Scientist: What is the starting design, and how does it sit on its target?

The target is the 30S small subunit ribosomal protein S8 from Tremellomycetes, or possibly one domain of it: MSRLGSLPANLCAHLQNTSRSFHPRACIPYTNSALAISNILLRSGLVSNISLGSPAGPDPASFNTLPVPAKKLWIGLKHRDGQPVLRRMNLVSKPSFRVVVSKEELGRLLVGKRARNVPGVGIGEILIVKTPEDRREGRSNAERYMEGWEAFRAGLGGEVICRVA

The starting design is a 76-residue minibinder: SPYDFDVAKADTPEELHADMLDRAFFMVMGGATDEEIEAALEQIEAANPHISPEKMQELKDEFLDWIEVNEAEMAQ

Folding the sequences together gives this model.
């Protein structure tokens, strides 16, 4: 109902725009996937820190007591030489149209070649991949999210979630 | 099939709830339309016939509420 008559929210655009506007932090909804993706951004050097909190700000002590919709993830943004470090973020696989690649197809994307109608990775760009569940190893949902080269080195393909530069 | 990867099939209502929040996050992340949201809910319901209609409606209501709250806060 609140979405009628307005543009749909776009969280990738939100992070991109917040970073380009030189804000020191961005607030996104908390889910297990949001945390996993943010940790990859942190490991890749694209963001400076991650904090659990509420719409009012970082508050890890009270986080577990919040209602689910009020749980937020606060992301510290980076800027260097007058430029945002996180410049672009685009969803690749959508719930209405999933993009899943084999290890071989992932390898093609990582070296800049096209696979599954997805352009190859550009210079300074990373992929975030959700790897298949491995029943034999019992990996958690957070362990399934990997940066593209991490997944490829582990011998895995998966769902191409987003591309980030 | 690549299109049925993570279709939000779940053994229990609790697992389904977690999977649905994951899908809600990606829909907000990508700027999904109302039509895409409704289509996703139809797919989730169809994939989980073992969940009672009453519990399914509760989960769908929670899914939509989550999206509405988080979209409104993001606009600020």

Colleague: All the structures and effects on binding here come from prediction, not laboratory measurement. The binder's first helix lays Phe25, Phe26 and Met29 against a largely hydrophobic target surface that includes Leu11, Ile37, Leu91 and Ile161, while its Asp22 hydrogen-bonds to target Ser33. Its second helix meets target Arg3, and its third runs past target Pro29, Pro69 and Lys72.

Scientist: The first step is Glu73Asp, in the binder's third helix. The glutamate rests on target Pro55 and forms a salt bridge with Lys72. What happens?

Colleague: The ranking is essentially unchanged, so the starting design remains the parent sequence, the best so far on which each step builds. Aspartate gives up Pro55 but keeps the salt bridge, suggesting that charge matters more than reach.

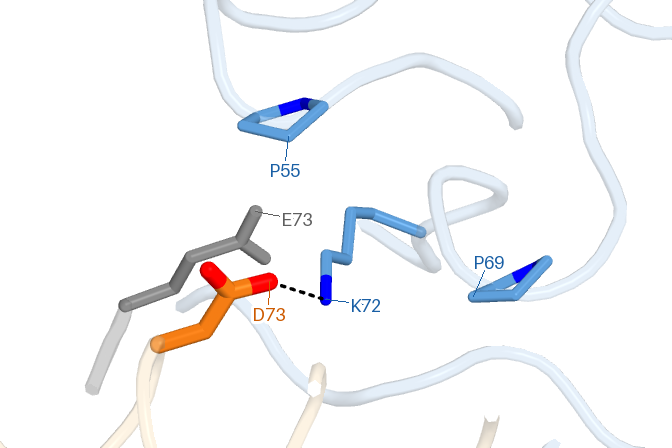
Glu73Asp beside target Pro55, Pro69 and Lys72, with the old side chain gray, the new one orange and target residues blue. Dashes in these pictures mark polar contacts in a single prediction; the text goes by what most predictions agree on, which may be fewer bonds.

Scientist: What about Ile44Val, in the second helix? The isoleucine has no lasting contact with the target.

Colleague: It ranks higher and is carried forward. Valine makes no lasting contact either, and binder Glu71 loses its contacts with target Arg3 and Ala9, so the interface does not explain the gain.

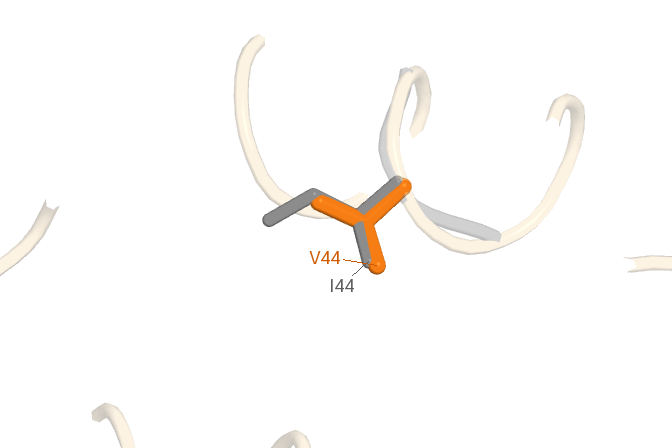
Ile44Val, with the old binder laid onto the new pose and no target residue near enough to draw.

Scientist: Next is Asp22Asn, in the first helix. The aspartate hydrogen-bonds to target Thr31, Ser33 and Asn141, and to the backbone of Asn32 and Ser33.

Colleague: That is a large predicted loss, and it is dropped. The model cannot place the binder reliably. Asparagine is similar in size but neutral, and trades an acceptor oxygen for a donor group, which probably suits this cluster of target donors poorly.

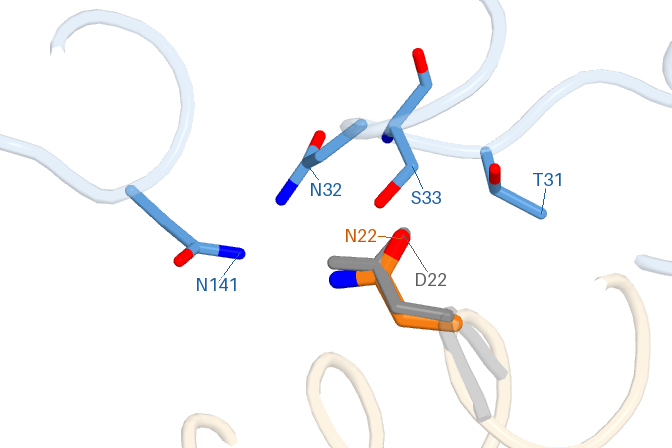
Asp22Asn overlaid on the earlier pose, with target Thr31, Asn32, Ser33 and Asn141.

Scientist: And Tyr3Phe/Gly30Ala/Gly31Pro? Tyr3, in the binder's opening loop, lies against target Val100 and Pro132. Gly30 ends the first helix, grazing target Leu91 and Pro95, and Gly31 in the following loop brushes target Pro8.

Colleague: The combination ranks lower and is set aside. Phe3 keeps only Val100, while Ala30 meets Pro95 and Pro31 meets Pro8. Losing the tyrosine hydroxyl or stiffening the glycine turn could be responsible, but the substitutions cannot be judged separately.

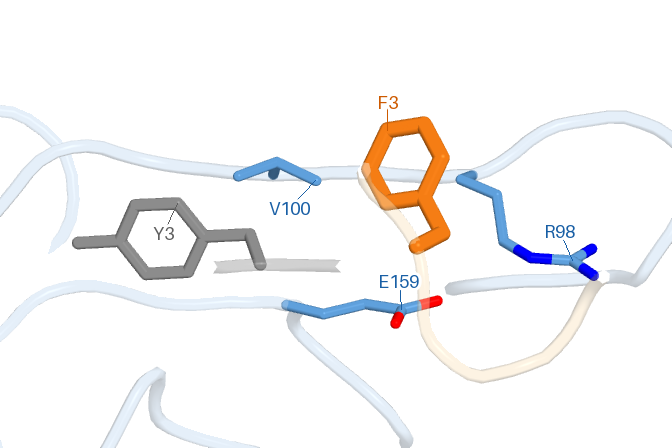
Tyr3Phe near target Arg98, Val100 and Glu159, with the old binder laid onto the new pose.

Scientist: Asn70Gln is in the third helix, where the asparagine touches target Pro29 and hydrogen-bonds to Lys72. How does it fare?

Colleague: It is more likely to bind, by the model, and becomes the parent sequence. Glutamine keeps those contacts and adds a hydrogen bond to the backbone of target Pro69, plausibly through its extra reach. Backbone hydrogen bonds also appear from binder Val28 to target Leu11, and from binder Met29 to target Leu11 and Cys12.

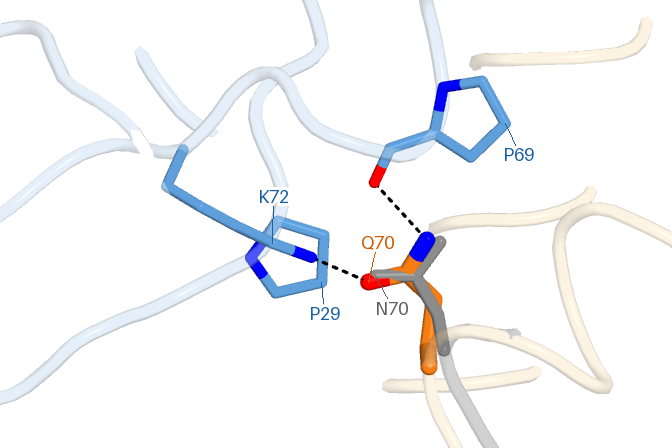
Asn70Gln with target Pro29, Pro69 and Lys72.

Scientist: Next door is Val69Pro. The binder's valine sits against the target's own Pro69.

Colleague: It ranks far lower, so valine stays. No dependable pose emerges. Proline lacks the backbone amide hydrogen a helix needs, and may distort the stretch carrying binder Trp66, Gln70 and Glu73.

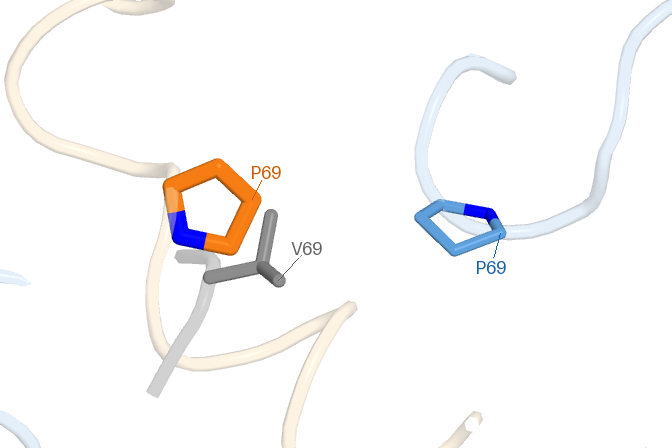
Binder Val69Pro beside target Pro69.

Scientist: What does Phe25Glu do? This first-helix ring nestles among target Leu11, Thr31, Ser33 and Ala34.

Colleague: It brings a large predicted loss and is discarded, with the binder's placement left uncertain. The likely cost is twofold: the ring's broad nonpolar surface goes, and a charge enters a site with no positive partner among those residues.

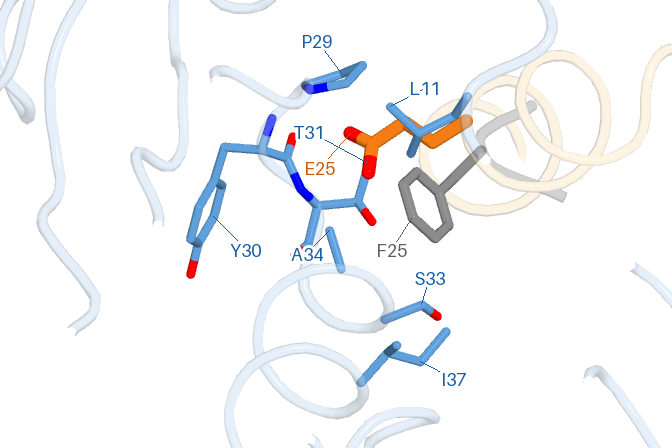
Phe25Glu overlaid on the earlier pose, with target residues including Leu11, Thr31, Ser33 and Ala34.

Scientist: Now Asp22Gln/Phe25Asn/Phe26Ser, all in the first helix. Asp22 bonds to target Thr31, Asn32 and Ser33, and Phe25 sits as before. Phe26 here lies along target Leu91, Ser93, Lys94, Pro95 and Arg98.

Colleague: This is much less likely to bind, by the model, and the parent sequence stands. There is no trustworthy pose. Removing the carboxylate and both rings probably strips the helix of its grip, though each substitution's share is unknown.

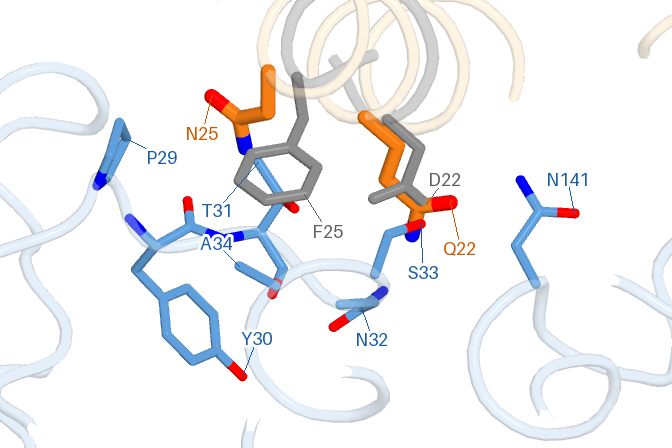
Asp22Gln and Phe25Asn overlaid on the earlier pose, with target residues including Thr31, Asn32, Ser33 and Ala34.

Scientist: How about Gly30Thr alone? The glycine only skims target Ala9, Asn10 and Leu91.

Colleague: It ranks far lower and is not kept. The model finds no convincing arrangement. A branched side chain may crowd the target or strain the end of the helix. The earlier variant containing Ala30 fits a preference for glycine, without proving it.

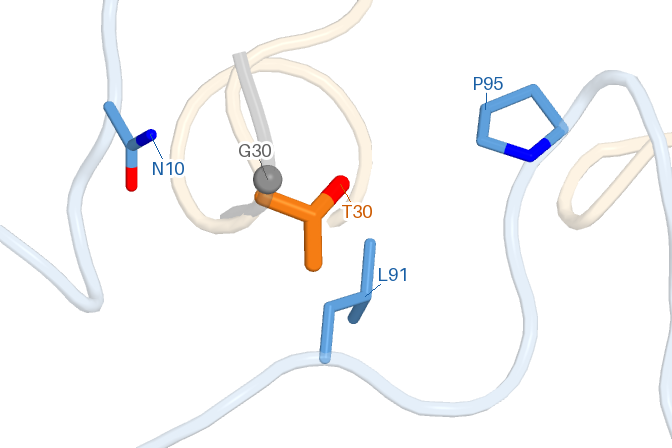
Gly30Thr overlaid on the earlier pose, with target Asn10, Leu91 and Pro95.

Scientist: Then Tyr3Trp. The loop tyrosine now touches target Val100, Pro132, Gly157 and Gly158.

Colleague: A predicted loss, so tyrosine remains. Tryptophan retains only Val100, and binder Met29 loses its backbone bond to target Leu11 and its packing with Leu91 and Cys162. Both replacement rings lose Pro132, so tyrosine's shape or hydroxyl may fit this loop better.

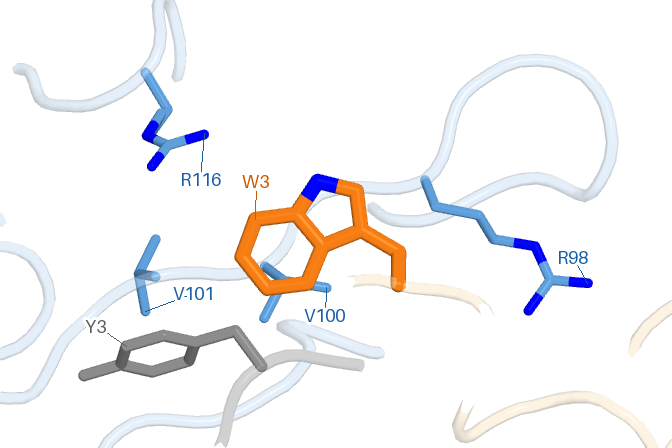
Tyr3Trp near target Arg98, Val100, Val101 and Arg116, with the old binder laid onto the new pose.

Scientist: What of Pro2Gly/Lys9Pro/Ala18Gln? Binder Pro2 leans on target Pro132, while Lys9 in the same loop and Ala18 in the first helix make no persistent contact.

Colleague: Together they rank higher and form the new parent sequence. Gly2 and Pro9 have no steady partner, and Gln18 just grazes target Asn32. Binder Asp22 gains a hydrogen bond to target Asn141 but loses Thr31, and binder Asp6 loses its salt bridge to target Lys130. These mixed changes offer no clear explanation, and no single substitution can take the credit.

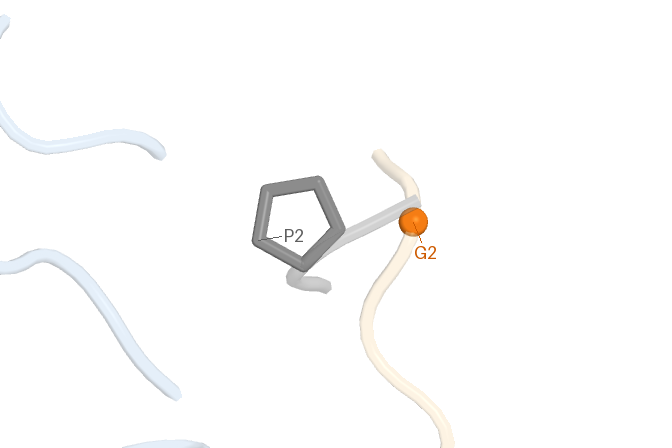
Pro2Gly, with the old binder laid onto the new pose and no target residue near enough to draw.

Scientist: Glu73Ala returns to the third helix, where the glutamate forms its salt bridge with target Lys72.

Colleague: The predicted loss is large, and glutamate is retained. Alanine has no stable contact with the target. Since aspartate keeps both the bridge and the ranking, the negative charge is probably what this position contributes.

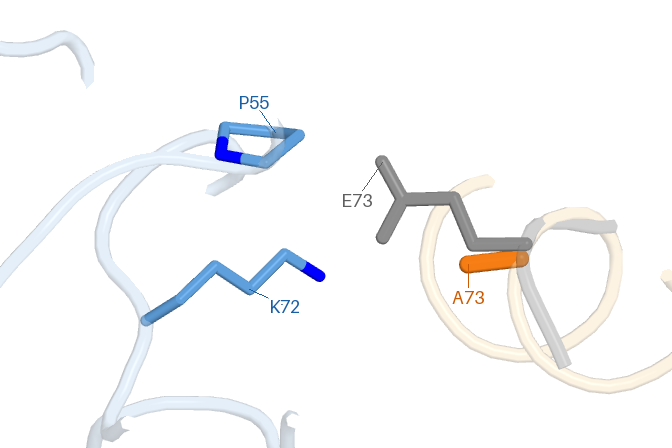
Glu73Ala with target Pro55 and Lys72.

Scientist: And Met29Leu, in the first helix? The methionine reaches target Ile37, Leu91, Ile161 and Cys162, and its backbone bonds to Leu11 and Cys12.

Colleague: It ranks about level, so the parent sequence keeps methionine. Leucine preserves the backbone bonds and packs against Leu11, Cys12 and Leu91. This hydrophobic patch seems to accept either shape.

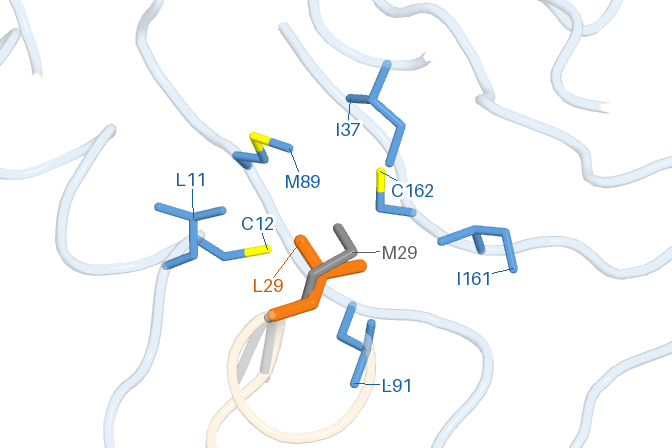
Met29Leu among target Leu11, Cys12, Ile37, Met89, Leu91, Ile161 and Cys162.

Scientist: Next comes Phe26Arg/Gln70Lys/Met74Pro. Phe26 still lies by target Leu91, Pro95 and Arg98. In the third helix, Gln70 bonds to target Pro69 and Lys72, and Met74 touches target Ala9, Leu11 and Pro29.

Colleague: That ranks far lower and goes no further. The binder has no reliable placement. Positive charges near target Arg98 and Lys72 could be repelled, and proline could disrupt the helix, but this step cannot tell those causes apart.

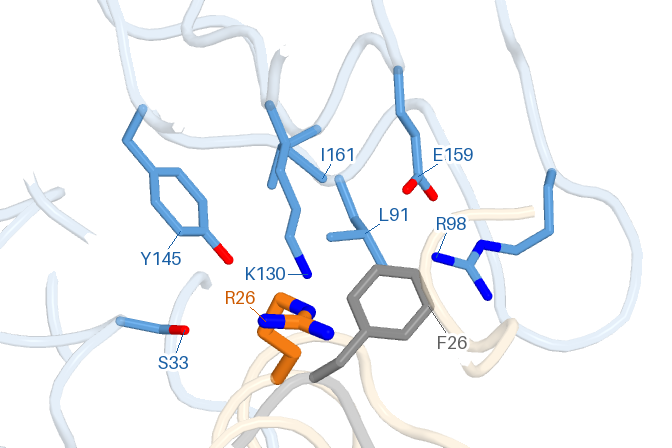
Phe26Arg overlaid on the earlier pose, with target residues including Leu91, Arg98, Tyr145 and Ile161.

Scientist: What about Asp22Ser? At this point the aspartate hydrogen-bonds to target Asn141 and to both the side chain and backbone of Ser33.

Colleague: By the model it is far less likely to bind, and it is dropped. Serine keeps a hydrogen bond to Ser33, but the pose shifts, and binder Tyr3 and Phe26 shed contacts. A short, neutral hydroxyl apparently cannot replace the carboxylate's network.

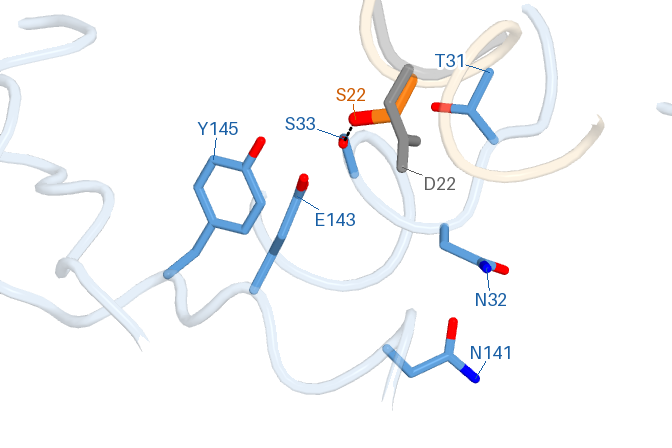
Asp22Ser with target Thr31, Asn32, Ser33, Asn141, Glu143 and Tyr145.

Scientist: Asp22Asn comes up again on the current parent sequence, replacing those same bonds to target Ser33 and Asn141.

Colleague: It ranks far lower here too, so aspartate stays. Again no credible pose forms. The same result in a different background strengthens the inference that the charged carboxylate matters.

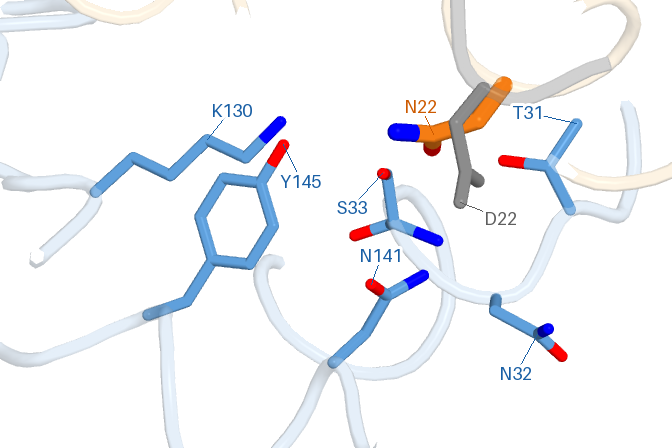
Asp22Asn overlaid on the earlier pose, with target residues including Thr31, Asn32, Ser33 and Asn141.

Scientist: And Ala40Phe, in the second helix, where the alanine has no regular target contact?

Colleague: That is a predicted gain, and it is kept. Phenylalanine has no regular target contact either, but the binder's opening loop moves. Its Tyr3 leaves target Pro132 and Gly158 for Pro95 and Ser96, and its Asp4 forms a backbone hydrogen bond with Pro95. The ring may alter packing within the binder, though the contacts do not establish how.

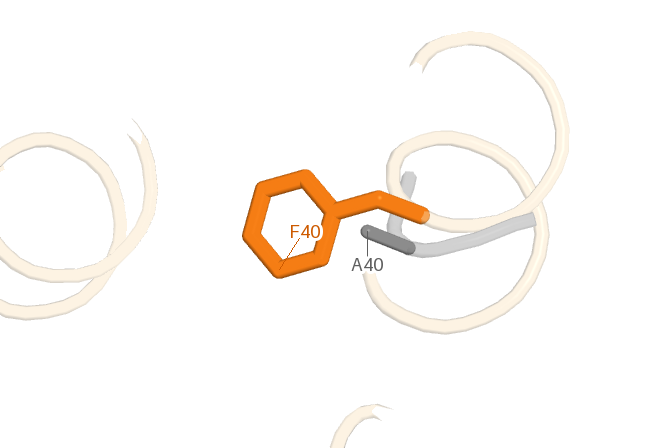
Ala40Phe, with no target residue near enough to draw.

Scientist: Which design comes out best overall?

Colleague: That last one, carrying Pro2Gly/Lys9Pro/Ala18Gln/Ala40Phe/Ile44Val/Asn70Gln. It ranks far higher than the start, and its interface is predicted with confidence.

Its sequence is: SGYDFDVAPADTPEELHQDMLDRAFFMVMGGATDEEIEAFLEQVEAANPHISPEKMQELKDEFLDWIEVQEAEMAQ

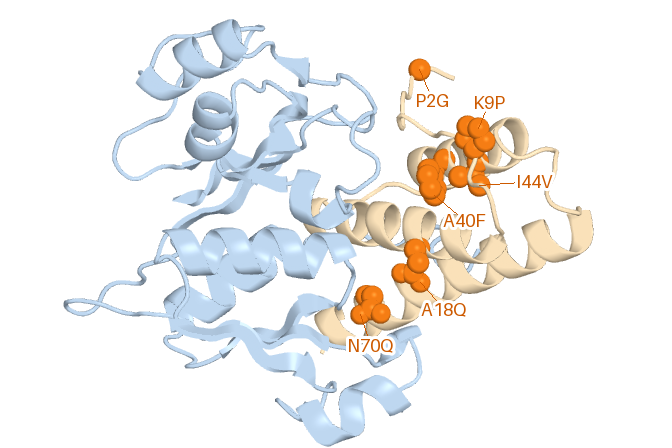
The final complex, with the target pale blue, the binder pale orange and side chains that differ from the start as orange spheres.

Scientist: So what does this target want from a binder?

Colleague: On the first helix, the predictions favor aspartate at 22 for target Asn32 and Ser33, phenylalanine at 25 against target Leu11, Thr31 and Ala34, and glycine at 30. Position 29 takes methionine or leucine, its backbone pairing with target Leu11 and Cys12. Phe26 ends up against target Ile37, Tyr145 and Ile161, though it is never changed alone.

On the third helix, they favor glutamine at 70 and an acid at 73, both engaging target Lys72. In the opening loop, tyrosine at 3 is preferred to tryptophan. The final model also pairs binder Asp4 and Asp6 with target Arg98, and binder Asp34 and Glu71 with target Arg3, although no step tests these. Positions away from the target, such as 40 and 44, can help indirectly.

The predictions argue against neutralizing 22 or 73, putting a charge at 25, adding a branched side chain at 30, or placing proline within the third helix.